# Minibinder design against a Lactiplantibacillus 4'-phosphopantetheinyl transferase family protein

Target sequence: MTVKVRWQRVAAQSPRQLKRVQHQTGCQLLTTLAQTEVAYHRLGQPYLPRYPQLGVSVSHSATLVVVVLADQAVGVDVEHQRSVDWTRYRRAFTAVEWAYLVQQADDQRADLAWRLWTAKEAVLKLQGRGLTRSPRRVQVTLPELTWAVDGQRRYQLSRLELPGHYVGTLAREV

Starting binder: MNVLELFAFLREVFNDKKNDYPVAIEYEDDEPTVYLLDSKTGEFKPNEELIRKLLKKKGVSEEELYRRLRSA

This is the structural model for those sequences.
């Protein structure tokens, strides 16, 4: 797999302006990266009409916008690492994943939870099933987080190099 | 160079049948950095020694690689 990655920090004076700037920046970065027409499916997923074999994905969190272009279908998810009560999201994890997560020290547990979350979200984005499929159905291999499975479908996971306090996962089907 | 030509070139160097190193090209201020996937950790890491070795095997200089990356 070969992937081109662009990211940019953004600034805004309000949460509503931030959402608009994230979206506008994502569109601009993707156009720059792809150097071809970018179209969008009904649910907002980008694609390249002239190069249907290529994959594109966009994700943003807080002040970071990330776009990817790959030589195959790809999904990306990025998250600002922030304080979260992960017990509220227990249903997003398999029993095996949850058991491993709760065994970790507090700081490592938070990092691992964000890595698991972004891995599952990247796979769901790649499937085009975001809101309609539970993250729990995507089983991430532990302790390495290098693979995921959903039934008979297998995914390779890769961690992106991002600015501090961000975690990003790239997914491709194998 | 269009994106398909760039990807074909990168596949020849990094992703042929004998070499299967997933590669990420990250652009910061239009300046590219090449990352190879560390299969042990799942992280894209700079690996200048391995990149140099793979380029040498294909008779491609680092200067030629980055010239192509900057022009894409």
């Amino acid at each position: 797999m070969t992937v081109k990655v662009r990211w940019q920090r953004v600034a805004a004076q309000s949460p509503r302006q931030l959402k608009r700037v994230q979206h506008q920046t994502g569109c601009q970065l993707l156009t720059t990266l792809a150097q071809t027409e970018v179209a969008y499916h009904r649910l907002g997923q980008p694609y390249l009409p002239r190069y249907p074999q290529l994959g594109v994905s966009v994700s943003h969190s807080a002040t970071l916008v990330v776009v990817v272009l790959a030589d195959q279908a790809v999904g990306v998810d990025v998250e600002h690492q922030r304080s979260v009560d992960w017990t509220r999201y227990r249903r997003a994890f398999t029993a095996v994943e949850w058991a491993y997560l709760v065994q970790q020290a507090d700081d490592q547990r938070a990092d691992l939870a964000w890595r698991l979350w972004t891995a599952k979200e990247a796979v769901l984005k790649l499937q085009g099933r975001g809101l309609t499929r539970s993250p729990r159905r995507v089983q991430v291999t532990l302790p390495e987080l290098t693979w995921a499975v959903d039934g008979q479908r297998r995914y390779q996971l890769s961690r992106l190099e991002l600015p501090g306090h961000y975690v990003g996962t790239l997914a491709r089907e194998v | 160079m269009n994106v398909l030509e760039l990807f074909a070139f990168l596949r020849e160097v990094f992703n042929d049948k004998k070499n299967d190193y997933p590669v990420a090209i990250e652009y910061e201020d239009d300046e590219p950095t090449v990352y190879l996937l560390d299969s042990k950790t799942g992280e894209f890491k700079p690996n200048e020694e391995l990149i140099r070795k793979l380029l040498k095997k294909k008779g491609v200089s680092e200067e030629e690689l980055y010239r192509r990356l900057r022009s894409a």

All structures and outcomes here are computational predictions, and none has been tested experimentally.

## 1. V23L

Val23, in the binder's first strand, forms backbone hydrogen bonds with target Met1 and Val3 and rests against Thr2. The variant is predicted to bind more weakly than the parent, here the starting design. Leu23 keeps these contacts, while binder Asn15 loses a hydrogen bond to target Thr2. Leucine's lower preference for strands may contribute.

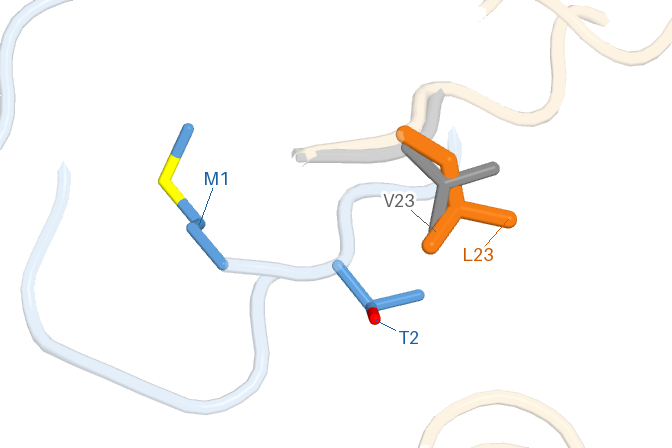
V23L beside target Met1 and Thr2, with the old side chain in gray, the new one in orange and target residues in blue. Throughout, dashed lines are the polar contacts of just the one model drawn; only those that persist from model to model count as bonds in the text.

## 2. R11S/V23I

Arg11, in the binder's first helix, forms a salt bridge with target Asp71, and Val23 pairs with the target's N-terminal strand. Changing both gives a much poorer predicted binder. No reliable pose emerges, so the two effects cannot be separated.

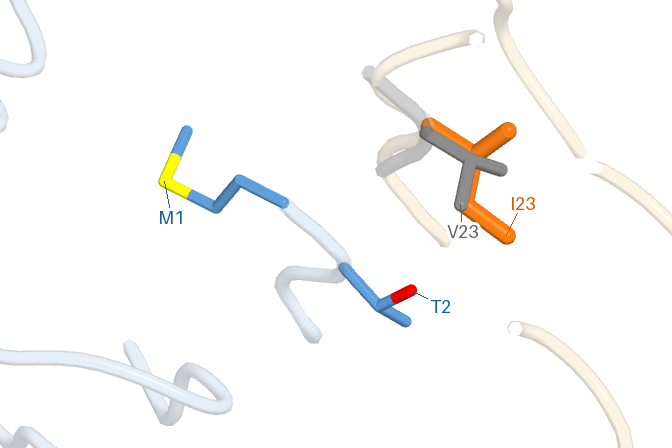
V23I with target Met1 and Thr2.

## 3. E28D/L37Y

Binder Glu28, in the first strand, lies against target Trp7, and Leu37, in the second, touches target Ser158. This pair is expected to hurt. Tyr37 adds contact with target Gln156 and a hydrogen bond to the Leu157 backbone, but the shorter Asp28 has no stable partner, and binder Phe44 leaves target Leu160. The added contacts apparently do not make up for the other changes.

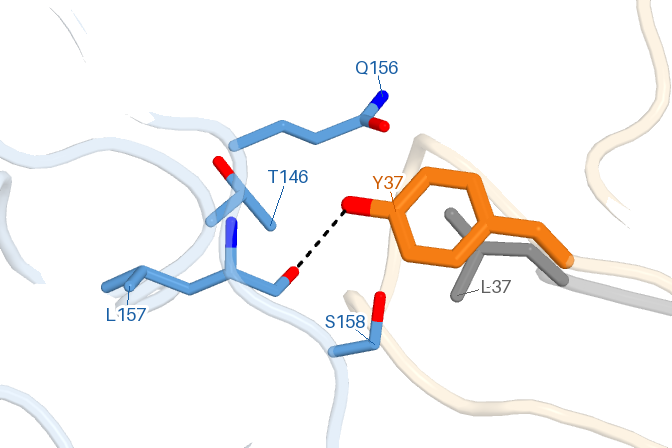
L37Y with target Thr146, Gln156, Leu157 and Ser158.

## 4. F7V/N15G

Phe7, in the binder's first helix, sits among target Thr2, Lys4, Leu54, Leu69, Ala70 and Asp71. Binder loop residue Asn15 hydrogen-bonds to Thr2. Predicted binding is far weaker, and the variant cannot be placed with confidence. Valine may be too small to fill the ring's space, though the glycine could also matter.

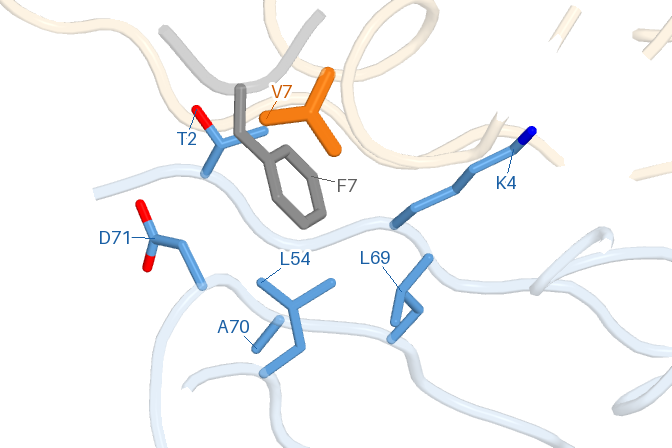
F7V among target Thr2, Lys4, Leu54, Leu69, Ala70 and Asp71.

## 5. L4R/V23L

Leu4, in the binder's first helix, covers target Tyr51 and Leu54, while Val23 makes its backbone bonds to target Met1 and Val3. The result is a much poorer predicted binder. Arg4 keeps Tyr51 but loses Leu54, and binder Leu37 and Phe44 also lose contacts. The drop exceeds that of V23L alone, suggesting that arginine is a poor fit for this hydrophobic patch.

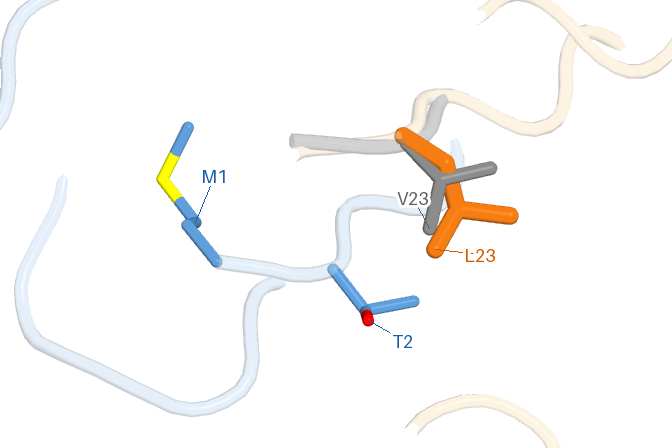
V23L next to target Met1 and Thr2.

## 6. E28R

This substitution reverses the charge of binder Glu28, which rests on target Trp7. Predicted binding is about unchanged, and the parent is kept. Arg28 also lies against Trp7, so a side chain's reach probably matters more here than its charge.

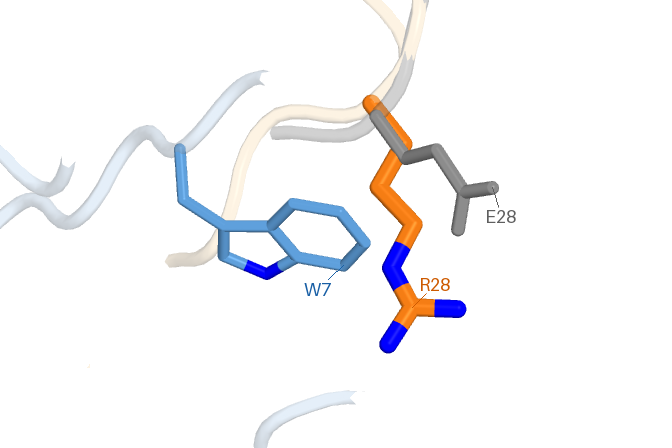
E28R against target Trp7.

## 7. F7Q/R11K

Binder Phe7 occupies the site around target Leu54 and Leu69, and Arg11, one helical turn away, pairs with target Asp71. The variant is predicted to bind much more weakly and has no dependable pose. Lysine preserves the positive charge, so a polar glutamine facing the leucines is the likelier cause, although neither change is tried alone.

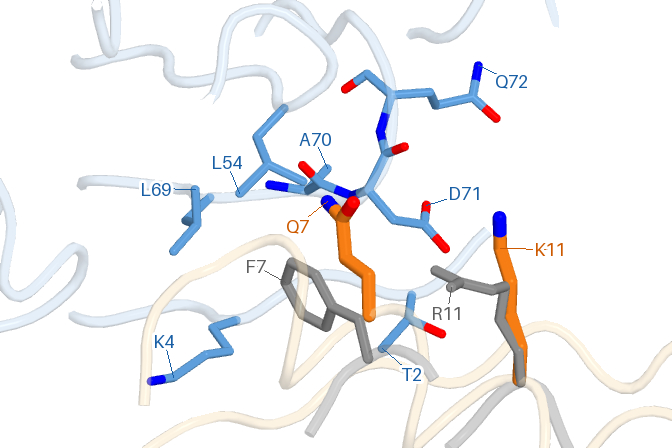
F7Q/R11K laid onto the parent's pose, with target Thr2, Lys4, Leu54, Leu69, Ala70, Asp71 and Gln72.

## 8. F7H/Y27Q

Along with Phe7 and its contacts to the target leucines, this variant changes binder Tyr27, a first-strand residue that touches target Lys4 and Arg6 and shares a backbone hydrogen bond with Val5. The pair is expected to hurt badly. The model finds no convincing arrangement, perhaps because both replacements are smaller and more polar.

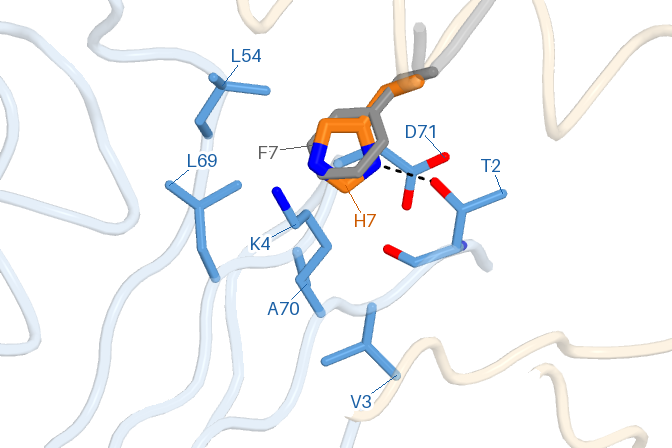
F7H with target Thr2, Val3, Lys4, Leu54, Leu69, Ala70 and Asp71.

## 9. P22S/E43S

Pro22, in the loop before the binder's first strand, only grazes target Met1 and Gln156. Glu43, in its third strand, forms a salt bridge with target Arg159. The variant is predicted to bind more tightly and becomes the parent.

Ser22 hydrogen-bonds to the backbone of Met1, while Ser43 hardly reaches Arg159 and binder Asn15 loses its bond to target Thr2. Serine has hydrogen-bond donors that proline lacks and may secure the end of the strand pairing, but the gain belongs to the two substitutions together.

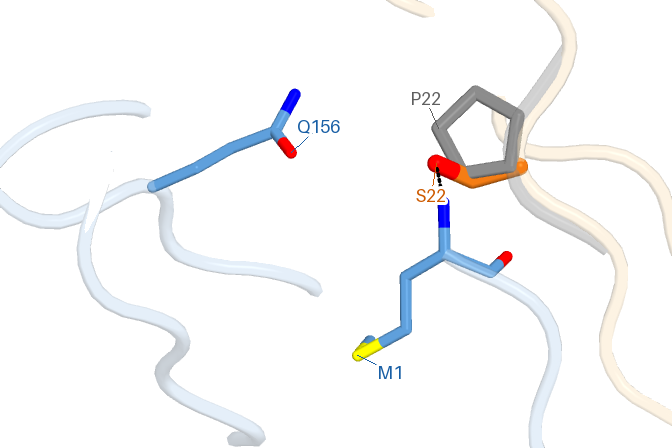
P22S near target Met1 and Gln156.

## 10. E26M

In the parent, first-strand residue Glu26 touches target Val5 and Trp7 and hydrogen-bonds to the latter. Methionine here is expected to help and is carried forward. Met26 gives up the hydrogen bond but stays on Val5, while binder Ile25 regains contact with target Lys4 and Tyr27 reaches target Leu33. A flexible nonpolar side chain probably suits this hydrophobic surface better than a carboxylate, which is costly to strip of water.

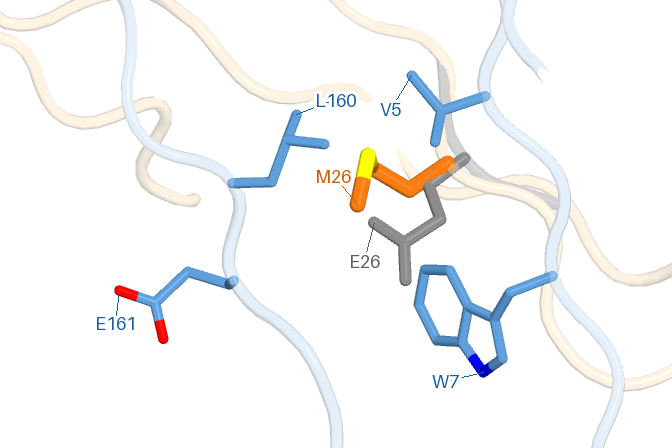
E26M with target Val5, Trp7, Leu160 and Glu161.

## 11. L6R/T41S

Leu6, in the binder's first helix, leans on target Lys4, and loop residue Thr41 just brushes target Glu144, Thr146 and Arg159. This is a better predicted binder, and it takes over as parent.

The binder's new Arg6 hydrogen-bonds to target Gln35, and Ser41 remains peripheral. Binder Leu4 gains target Gln53, while binder Val3 loses target Leu69. Arginine's long polar reach is a plausible explanation, though its effect is not isolated.

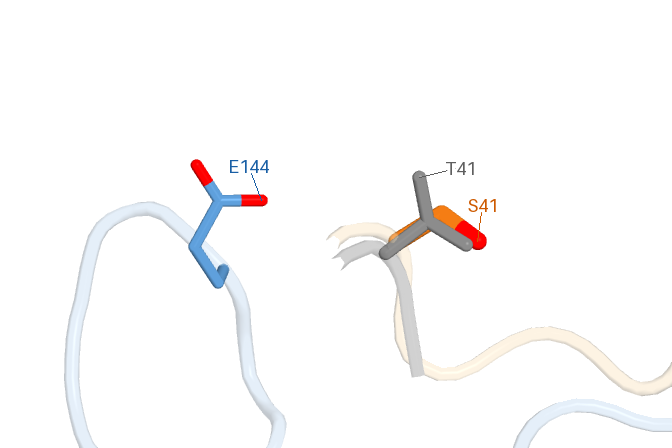
T41S near target Glu144.

## 12. D30A

Asp30, in a binder loop, forms a salt bridge with target Arg6. Alanine leaves predicted binding essentially the same, and the parent stays. Ala30 scarcely contacts the arginine, so the bridge seems to add little, perhaps because water competes for both charges.

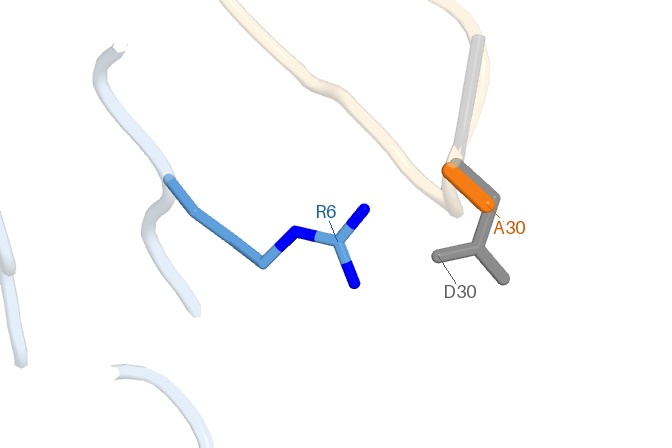
D30A beside target Arg6.

## 13. L37N/S41R

Binder Leu37 rests on target Ser158, and Ser41 lies at the fringe of target Glu144, Thr146 and Arg159. Together these substitutions give far weaker predicted binding. Asn37 hydrogen-bonds to target Gln156 and Ser158, but Arg41 finds no lasting partner, and binder Phe44 loses its backbone bond to Arg159. Disturbing this second stretch of backbone pairing may cost more than the new bonds return.

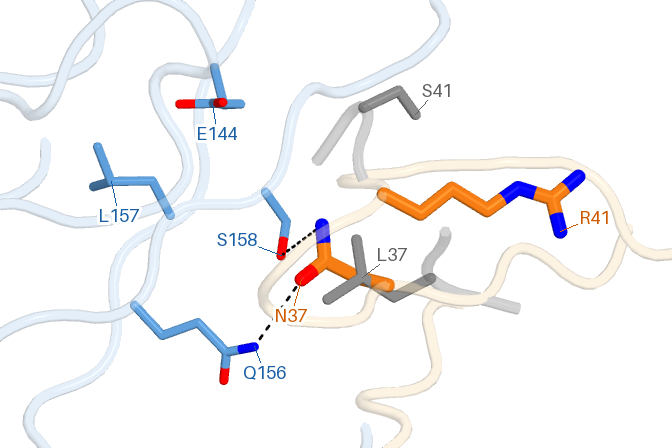
L37N/S41R with target Glu144, Gln156, Leu157 and Ser158.

## 14. F7L

The parent's Phe7 contacts target Thr2, Leu54, Leu69, Ala70 and Asp71. With leucine, predicted binding is comparable, and the substitution is not adopted. Leu7 keeps both target leucines and Asp71, exchanging Thr2 and Ala70 for Lys4. The site appears to need hydrophobic bulk, but not necessarily a ring.

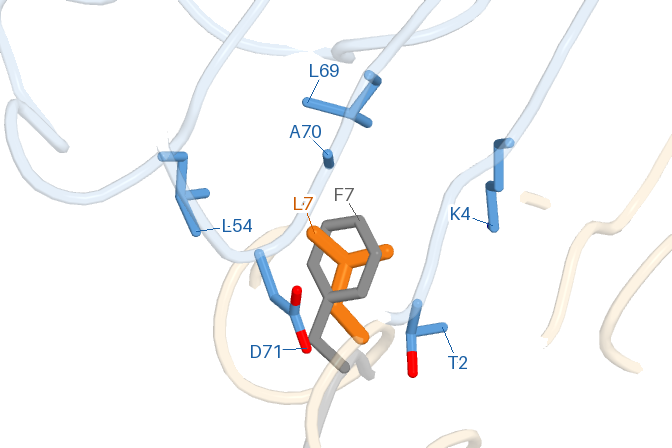
F7L among target Thr2, Lys4, Leu54, Leu69, Ala70 and Asp71.

## 15. N2F/F44L

Binder Asn2 lightly touches target Tyr51. Phe44, in the third strand, lies on target Ser158 and Leu170 and makes a backbone hydrogen bond with Arg159. The variant is predicted to bind much more weakly. Phe2 makes no consistent contact, and Leu44 only skims target Arg159 and Leu160, without the backbone bond. The ring at position 44 may hold this strand in place, although N2F could share the cost.

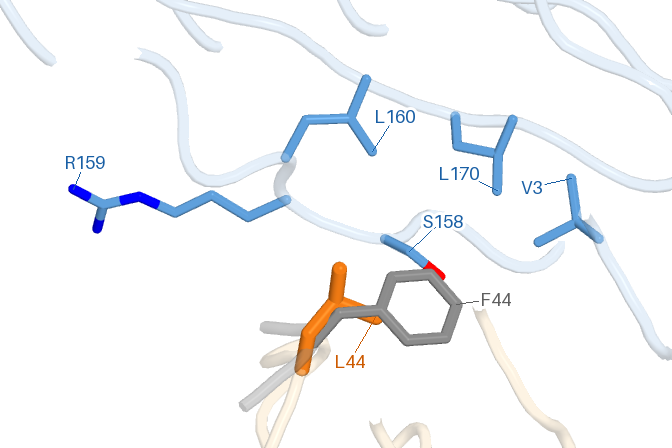
F44L with target Val3, Ser158, Arg159, Leu160 and Leu170.

## 16. F7V/R11M

Binder Phe7 reaches target Leu54 and Leu69, and both it and Arg11 contact target Asp71. Replacing the two is expected to hurt severely. Val7 and Met11 each touch only Asp71, so the leucine contacts and the salt bridge are both gone. Since leucine is tolerated at position 7, valine may simply be too short.

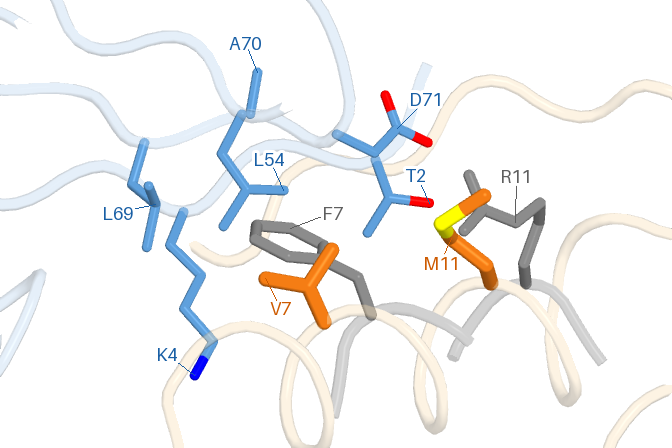
F7V/R11M with target Thr2, Lys4, Leu54, Leu69, Ala70 and Asp71.

## 17. R11E

This substitution reverses the charge of binder Arg11, the salt-bridge partner of target Asp71. Predicted binding holds about level, and the parent is retained. Glu11 sits close to the like-charged Asp71, and the contacts do not explain why this is tolerated. The bridge appears dispensable, which points toward position 7 as the main problem in F7Q/R11K and F7V/R11M.

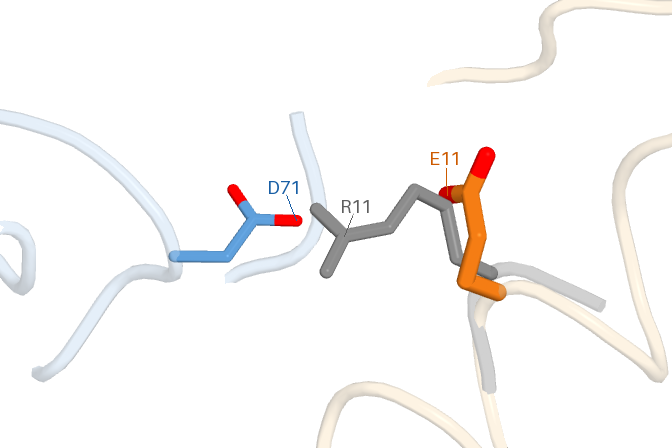
R11E beside target Asp71.

## The best design and what the target wants

The best design carries L6R/P22S/E26M/T41S/E43S. It has a confidently modelled interface and is predicted to bind much more tightly than the starting design.

Final sequence: MNVLERFAFLREVFNDKKNDYSVAIMYEDDEPTVYLLDSKSGSFKPNEELIRKLLKKKGVSEEELYRRLRSA

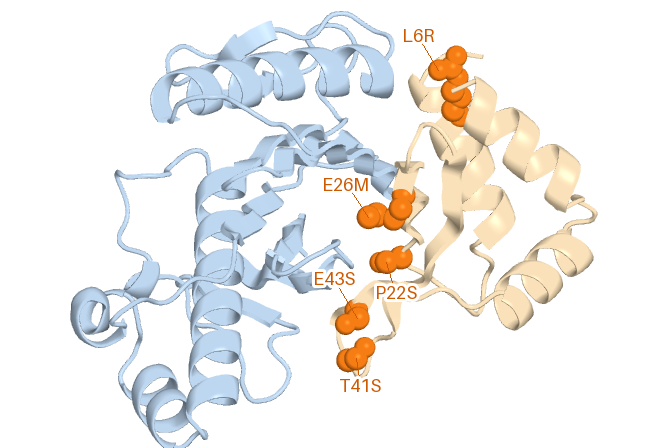
The final complex, with the target in pale blue, the binder in pale orange and side chains that differ from the start as orange spheres.

The predictions favor keeping two stretches of backbone pairing: binder Val23, Ile25 and Tyr27 along target Met1, Val3 and Val5, and binder Gly42 and Phe44 with target Arg159. Valine is preferred to leucine at position 23, and every variant that loses the Phe44 backbone bond fares much worse.

Hydrophobic side chains support this pairing. The favored binder residues are leucine at 4, against target Tyr51 and Leu54; phenylalanine or leucine at 7, against Leu54 and Leu69; methionine at 26, against Val5, Trp7 and Leu160 in the final model; and probably phenylalanine at 44, against Ser158 and Leu170. Position 28 accepts a long side chain of either charge beside target Trp7. At the edges, binder Ser22 and Arg6 supply hydrogen bonds to target Met1 and Gln35, though each arrives with a second substitution.

The predictions argue against arginine at binder position 4 and, on evidence from paired substitutions, small or polar residues at 7. They give little reason to protect the salt bridges at 11, 30 and 43, or to seek new polar contacts at 37 at the expense of the surrounding interface.